# Designing a Minibinder against a Bacterial Multidrug Transporter

The target is a multidrug transporter from Bacteria, and the sequence modelled here may be only one domain of it. The site poses a mixed chemical problem. Its helices offer a greasy face built around Met22 and Met26, with the small residues Gly29 and Ala30 alongside and the charged Arg19 and Glu32 nearby. Next to this face runs a strand, from Thr4 to Leu9, whose backbone can hydrogen-bond to a strand of the binder. A loop from Val60 to Pro63 closes the site. A binder must therefore bury hydrophobic surface while satisfying charges and exposed backbone groups.

Target sequence: MDMTKILYLGTHGTDDPTRASMPFHMALGAVEGGHAAEINLAGDAVVCIQDKIIESIKGVGMPSLKELMENILNEKVPIYI

Starting minibinder, 65 residues: MKAELQSIAIDDKGNIFEVYLVEDDDGNLYFVILKNGKPVVEVKAEDFSDYNKSIYAKLLDEEDQ

Computed backbone of the complex, before any changes:
Amino acid sequence: MDMTKILYLGTHGTDDPTRASMPFHMALGAVEGGHAAEINLAGDAVVCIQDKIIESIKGVGMPSLKELMENILNEKVPIYI
Amino acid sequence: MKAELQSIAIDDKGNIFEVYLVEDDDGNLYFVILKNGKPVVEVKAEDFSDYNKSIYAKLLDEEDQ
């Protein structure tokens, strides 16, 4: 079984909850599968690192962005800007 | 039917993964995941969050052979 490293690109802010959340959700899925994940945030997506802004943001079919971010930080997934 | 790109990722082998949110003519929502332009996962949006970090893992692993 080969471990893979995946870079997830985030480009949308919290005005688009589904697109904002997707990089984090996908990255957590990769980590749970035994792979390495990293997230690169660009443009409007940079606001997603602010706890107060993400508290009520929820994308379609995913946990809240706050929950996703908490799990990302607990798993020590690198976030680059 | 319309499809909107939600995310792009690339792995360290050069594979490109895209997630689309798709709405069919009846208004049903589902996500389609493409690997290198080919649809490899299709899941109802309502099932997505309970779902399937193991499918993401399988999706990443299936091309290692």

In the starting design, Ile8 and Ile10 of the binder pair with the target strand, Glu4 forms a salt bridge with Arg19, and Phe48 sits against Met22, His25 and Met62. Each candidate below alters the template, the best design so far, and replaces it only if it is predicted to bind better. Structures and binding effects alike are computed, not measured, so whether any of these designs really binds is unknown.

## 1. p.Tyr56Asn

Tyr56 lies on the binder's helix, where its ring rests against target residues Met26 and Gly29. The change puts a smaller, fully polar amide in its place.

The candidate is a better predicted binder and becomes the template. Asn56 now sits against Gly29 and Ala30, while Ser49 of the binder loses its side-chain hydrogen bond to the backbone of Gly61. A likely reason is that a compact polar group suits this small-residue patch better than a bulky ring.

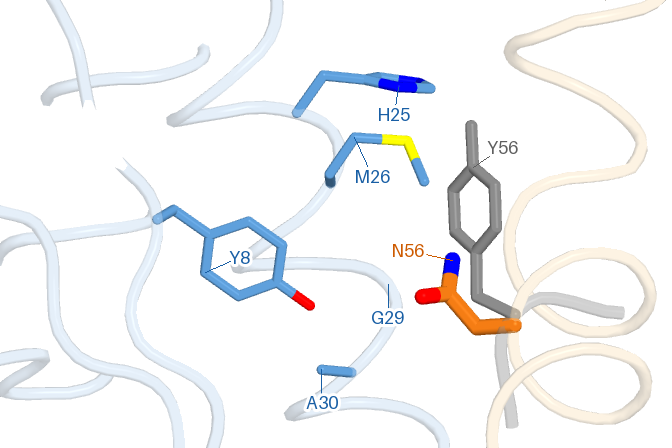
Close-up of p.Tyr56Asn, with the old side chain in gray, the new one in orange and target residues Tyr8, His25, Met26, Gly29 and Ala30 in blue. Only one of the repeated predictions is pictured each time, with dashes for its possible hydrogen bonds; the text goes by what most predictions agree on, which may be fewer bonds.

## 2. p.Asp11Tyr + p.Leu29Phe

Asp11, on the binder's second strand, lies against Thr4 and Ile6 of the target. Leu29, on the fourth strand, makes only marginal contact with Val60. Both changes introduce an aromatic ring.

This pair is a far poorer predicted binder, and the template stands. The model places neither new residue reliably, so there are no contacts to interpret. The loss of a negative charge near Lys5 may contribute, but the two changes cannot be separated.

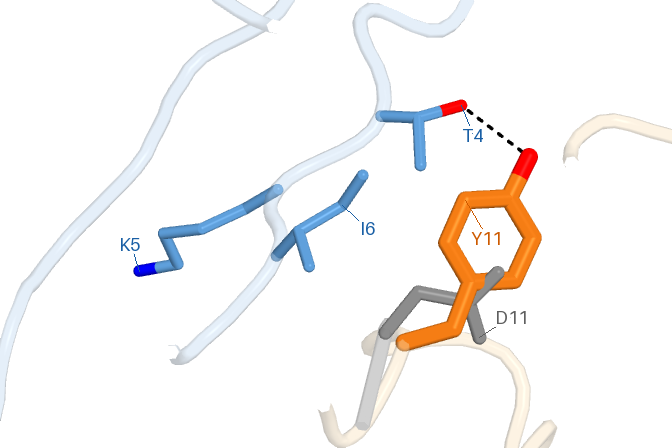
Close-up of p.Asp11Tyr with target residues Thr4, Lys5 and Ile6.

## 3. p.Ile8Leu + p.Asp11Trp

Ile8 pairs with the target strand through a backbone-to-backbone hydrogen bond with Leu9. Asp11 is again the residue lying against Thr4 and Ile6. One change reshapes an aliphatic side chain; the other swaps a small acid for the largest aromatic.

Again the candidate is a far poorer predicted binder, and the template is kept. Neither Leu8 nor Trp11 has a dependable modelled position. Bulk and lost charge at position 11 are plausible causes, though the change at position 8 could share the blame.

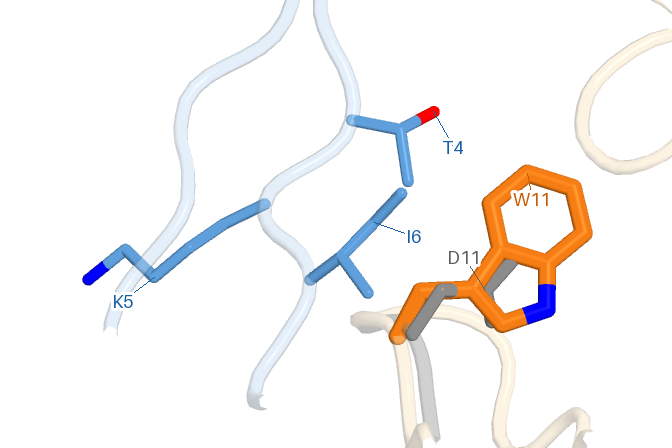
Close-up of p.Asp11Trp with target residues Thr4, Lys5 and Ile6.

## 4. p.Phe31Tyr

Phe31, on the fourth strand of the binder, is buried against Thr18, Met22 and Val60 of the target. The change keeps the ring and adds a hydroxyl.

With tyrosine here the design is a better predicted binder, and Tyr31 enters the template. The ring still meets Thr18 and Met22, and the side chain now hydrogen-bonds to the backbone of Val60. Binder residue Gln6 also gains contact with Thr18. The probable benefit is a polar partner for the loop at little cost to the hydrophobic contact.

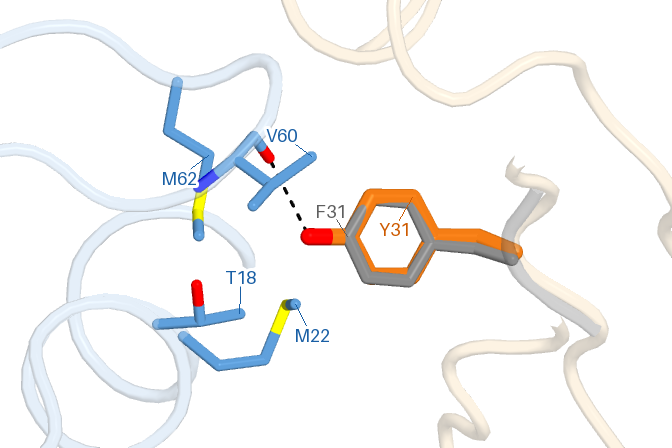
Close-up of p.Phe31Tyr with target residues Thr18, Met22, Val60 and Met62.

## 5. p.Val19Ser

Val19, on the third strand, nestles against both Met22 and Met26. Serine is smaller and polar.

The result is a far poorer predicted binder, so Val19 stays. Ser19 retains only a trace of contact with Met22, and a new contact between the binder's Ile33 and Met26 does not make up for it. A small hydroxyl-bearing side chain is presumably a weak match for two methionines.

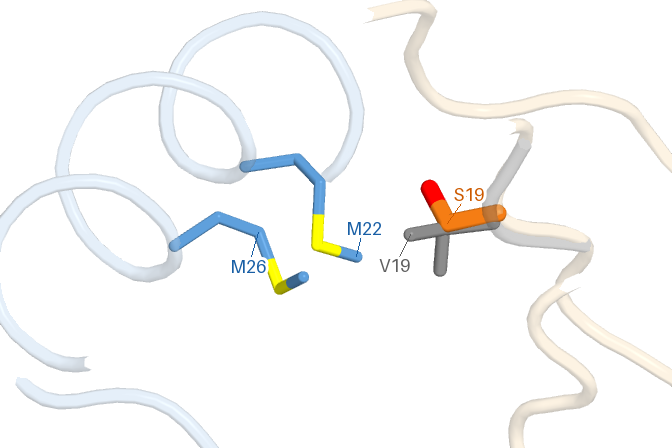
Close-up of p.Val19Ser with target residues Met22 and Met26.

## 6. p.Ala9Leu

Ala9 sits between the two strand-pairing residues, Ile8 and Ile10, and its small side chain touches Tyr8 of the target. Leucine offers more hydrophobic surface at the same point.

This candidate is a far poorer predicted binder and is not carried forward. Leu9 does reach Met26 as well as Tyr8, but the Glu4 salt bridge with Arg19 disappears, as do the Ile8 backbone pairing with Leu9 and the Gln6 contact with Met22. The extra bulk probably disturbs the fit around it.

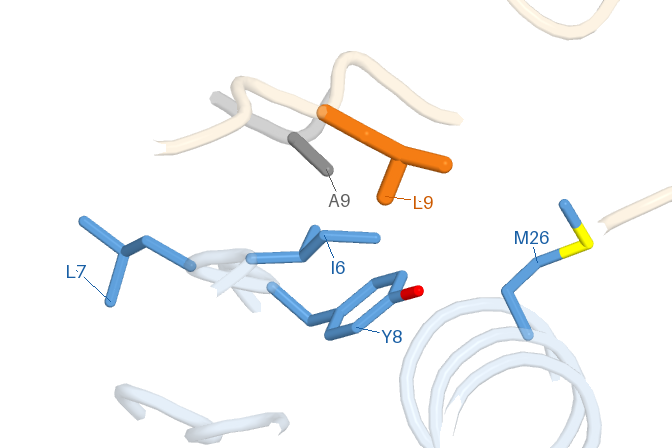
Close-up of p.Ala9Leu with target residues Ile6, Leu7, Tyr8 and Met26.

## 7. p.Ala9Phe + p.Asn56Tyr

Position 9 is tested again, now with an aromatic ring in place of the alanine that touches Tyr8. At the same time Asn56, which rests on Gly29 and Ala30, returns to the tyrosine of the starting design.

The double change gives a poorer predicted binder, and the template is unchanged. Yet contacts multiply: Phe9 reaches Ile6, Tyr8 and Met26, while Tyr56 touches Ile6, Met26, Gly29 and Ala30 and hydrogen-bonds to Tyr8 and to the backbone of Met26. Gln6, Asp11 and Val19 each lose a contact. Crowding by two large rings is a possible explanation, but the contacts alone do not settle it.

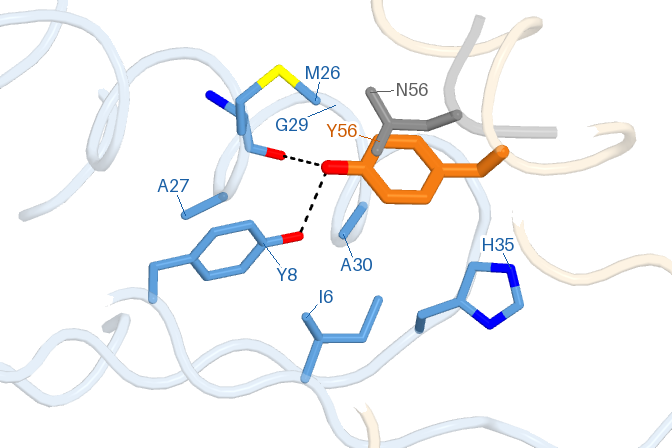
Close-up of p.Asn56Tyr with target residues Ile6, Tyr8, Met26, Ala27, Gly29, Ala30 and His35.

## 8. p.Asn56Phe

Here Asn56, in contact with Gly29 and Ala30, changes alone, to a ring with no polar group.

Phenylalanine makes the design a far poorer predicted binder, and Asn56 remains. Phe56 lies against Met26 and Gly29, and the backbone pairing between the binder's Ile8 and the target's Leu9 is lost. Size and the missing polarity both probably count against it.

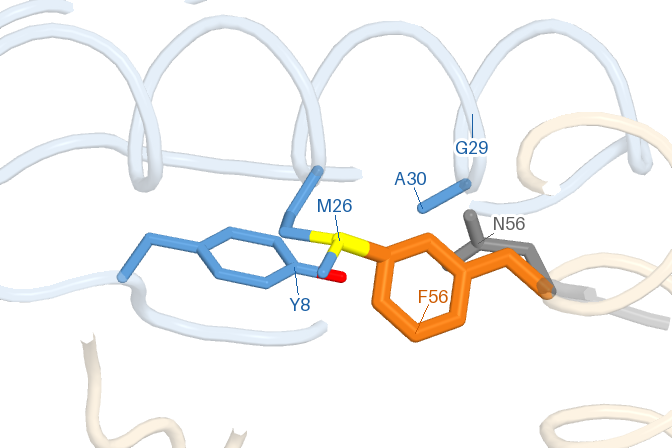
Close-up of p.Asn56Phe with target residues Tyr8, Met26, Gly29 and Ala30.

## 9. p.Leu59Ile

Leu59, on the binder's helix, only grazes Met26. Isoleucine has the same size and greasiness but a different branching.

The two designs are equivalent predicted binders, and the template keeps Leu59. Ile59 makes the same slight contact, which fits a conservative change at the margin of the interface.

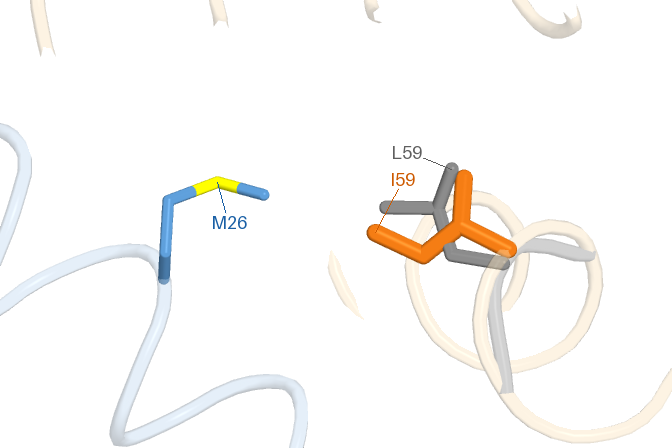
Close-up of p.Leu59Ile with target residue Met26.

## 10. p.Leu5Gly + p.Val19Ile

Leu5, on the first strand, uses its backbone to hydrogen-bond to Arg19. Val19 covers Met22 and Met26. One change removes a side chain; the other lengthens one.

Together they yield a far poorer predicted binder, and neither is retained. Ile19 keeps both methionine contacts, whereas Gly5 hardly meets Arg19. Glu4 exchanges its salt bridge with Arg19 for a backbone hydrogen bond, and Gln6 loses Thr18 and Met22. Glycine's flexibility may loosen this strand, although the pair does not isolate its effect.

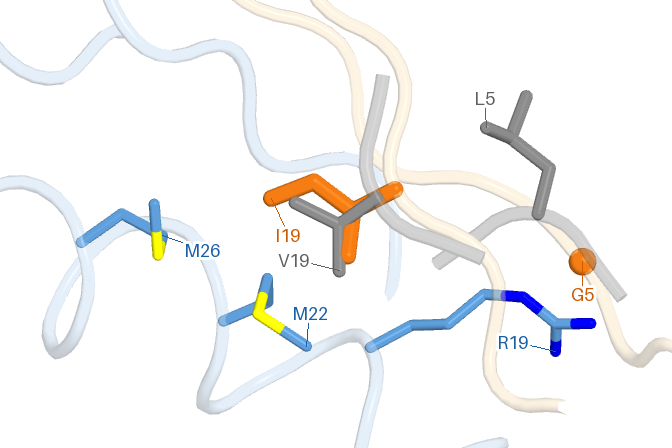
Close-up of p.Val19Ile and p.Leu5Gly with target residues Arg19, Met22 and Met26.

## 11. p.Val19Pro + p.Ser49Ala

Val19 still covers Met22 and Met26. Ser49, on the helix, is joined to Gly61 by a backbone-to-backbone hydrogen bond. The changes bring in a rigid, nonpolar proline and remove a hydroxyl.

The pair is a better predicted binder, and both changes pass into the template. Pro19 holds both methionines and Ala49 preserves the link to Gly61, while Phe48 gives up a contact with Met26. Proline plausibly works because it remains nonpolar, but the gain cannot be assigned to either change.

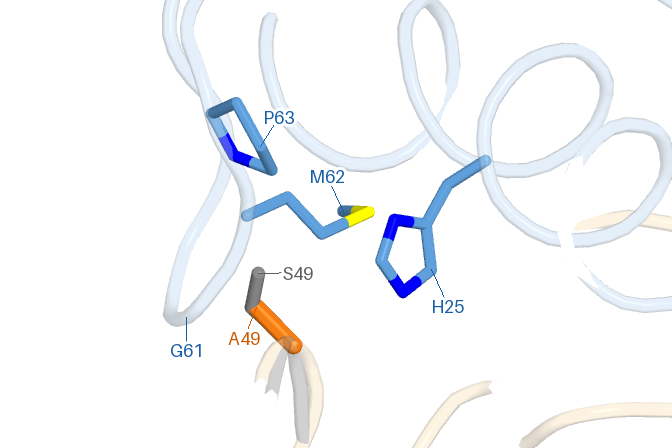
Close-up of p.Ser49Ala with target residues His25, Gly61, Met62 and Pro63.

## 12. p.Ser7Leu + p.Glu63Pro

Ser7, in a binder loop, touches Met22. Glu63, near the end of the chain, has no steady contact with the target.

The candidate is about as good a predicted binder as the template, which therefore stays as it is. Leu7 spreads over Tyr8, Leu9, Met22, Pro23 and Met26, but Gln6 loses Thr18. Why so much added hydrophobic contact brings no predicted gain is not evident from the contacts.

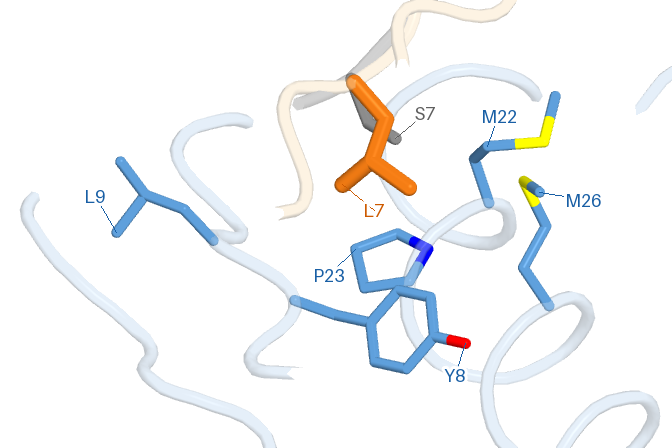
Close-up of p.Ser7Leu with target residues Tyr8, Leu9, Met22, Pro23 and Met26.

## 13. p.Ser7Leu + p.Asn56Ile

The same loop change, at the serine touching Met22, now comes with a new one at Asn56, which sits on Gly29 and Ala30.

This combination is a far poorer predicted binder, and neither change is adopted. Leu7 meets Tyr8, Met22, Pro23 and Met26, and Ile56 still touches Gly29 and Ala30. Elsewhere, the hydrogen bond between the binder's Asp61 and His35 is lost. Loss of the polar amide at position 56 is a reasonable suspect, though not an isolated one.

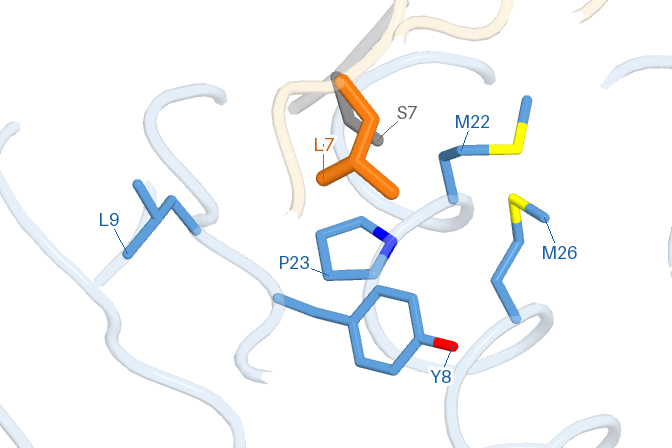
Close-up of p.Ser7Leu with target residues Tyr8, Leu9, Met22, Pro23 and Met26.

## 14. p.Asp12Thr

Asp12 engages Lys5 in three ways: a backbone-to-backbone hydrogen bond, a side-chain hydrogen bond to the lysine's backbone, and direct packing. Threonine stays polar but carries no charge.

The change makes a poorer predicted binder, and Asp12 is kept. Thr12 retains the backbone pairing and the packing but not the side-chain hydrogen bond. That loss, along with the loss of a negative charge beside a lysine, probably accounts for the result.

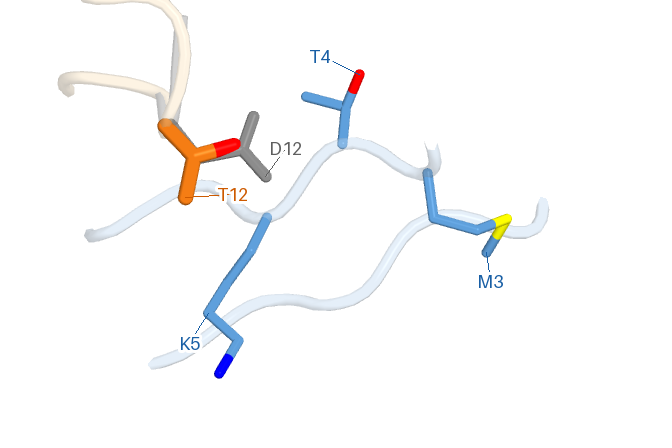
Close-up of p.Asp12Thr with target residues Met3, Thr4 and Lys5.

## 15. p.Gln6Leu

Gln6 lies against Thr18, Arg19 and Met22, and its side chain hydrogen-bonds to the backbone of Arg19. Leucine is similar in size but cannot form that bond.

Once more the candidate is a poorer predicted binder, leaving Gln6 in place. Leu6 touches the same three residues, and Ile33 gains Met26, but the hydrogen bond is gone. Its absence is the likeliest cause, since the packing survives.

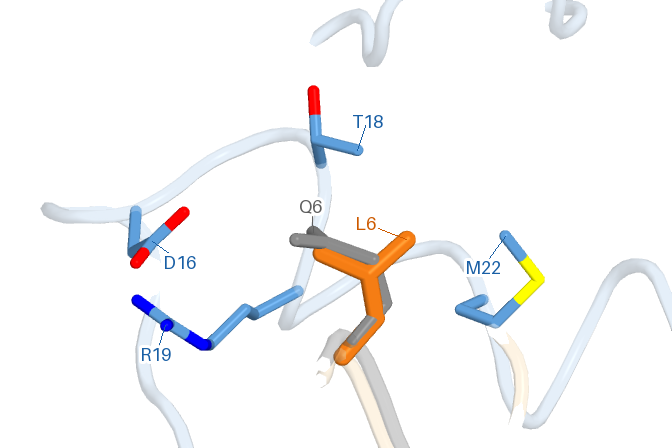
Close-up of p.Gln6Leu with target residues Asp16, Thr18, Arg19 and Met22.

## 16. p.Leu5His + p.Ile8Thr

Leu5 and Ile8 both hold the target through their backbones, the first at Arg19 and the second at Leu9. Each change replaces an aliphatic side chain with a more polar one.

The double change is a better predicted binder and becomes the template. Both backbone hydrogen bonds persist. Ser7 gains Pro23 and Ile33 gains Met26, while Gln6 loses Thr18 and Pro19 loses Met26. Since the backbone makes the key bonds, the side chains can plausibly vary here; which change helps is unresolved.

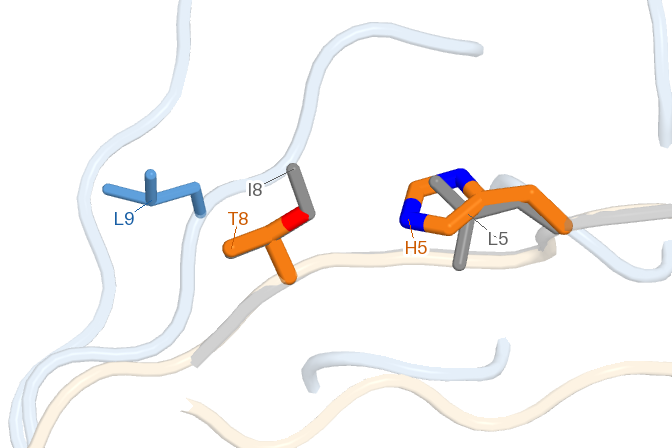
Close-up of p.Ile8Thr and p.Leu5His with target residue Leu9.

## The final template

The last template is the best design overall, a far better predicted binder than the starting one, with a confidently modelled interface. It carries p.Leu5His, p.Ile8Thr, p.Val19Pro, p.Phe31Tyr, p.Ser49Ala and p.Tyr56Asn.

Final sequence: MKAEHQSTAIDDKGNIFEPYLVEDDDGNLYYVILKNGKPVVEVKAEDFADYNKSINAKLLDEEDQ

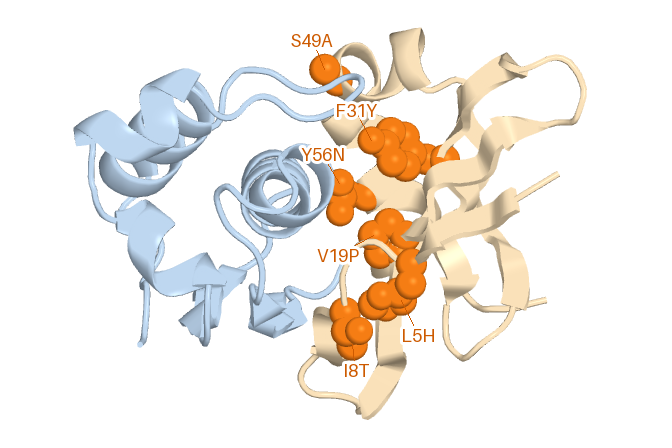
The whole final complex, with the target in pale blue, the binder in pale orange and the side chains that differ from the start as orange spheres.

## What this target wants from a binder

The predictions favor a binder that pairs with the target strand through its own backbone and keeps the side chains there modest. Position 9 is best left as alanine: leucine fares far worse alone, and phenylalanine fares worse in company with a second change. Positions 5 and 8 accept histidine and threonine together, while glycine at 5 and leucine at 8 appear only in failing pairs.

Polar side chains matter where they meet the target's backbone. Gln6 at Arg19, Asp12 at Lys5 and Tyr31 at Val60 each form such a hydrogen bond, and each is preferred over the one alternative tried. Asp11 also seems worth keeping, since both aromatic replacements accompany large predicted losses, though never alone.

Against Met22 and Met26, position 19 calls for a nonpolar side chain. Serine is strongly disfavored; proline is accepted alongside p.Ser49Ala, and isoleucine remains unjudged because it was paired with p.Leu5Gly. Beside Gly29 and Ala30, asparagine at position 56 is preferred over tyrosine and phenylalanine, and probably over isoleucine.

The broader caution is that more contact is not the same as better predicted binding. Larger side chains at positions 7, 9 and 56 often touch more of the target without any predicted gain. For this site, the predictions favor keeping the hydrophobic contacts compact and the polar ones satisfied.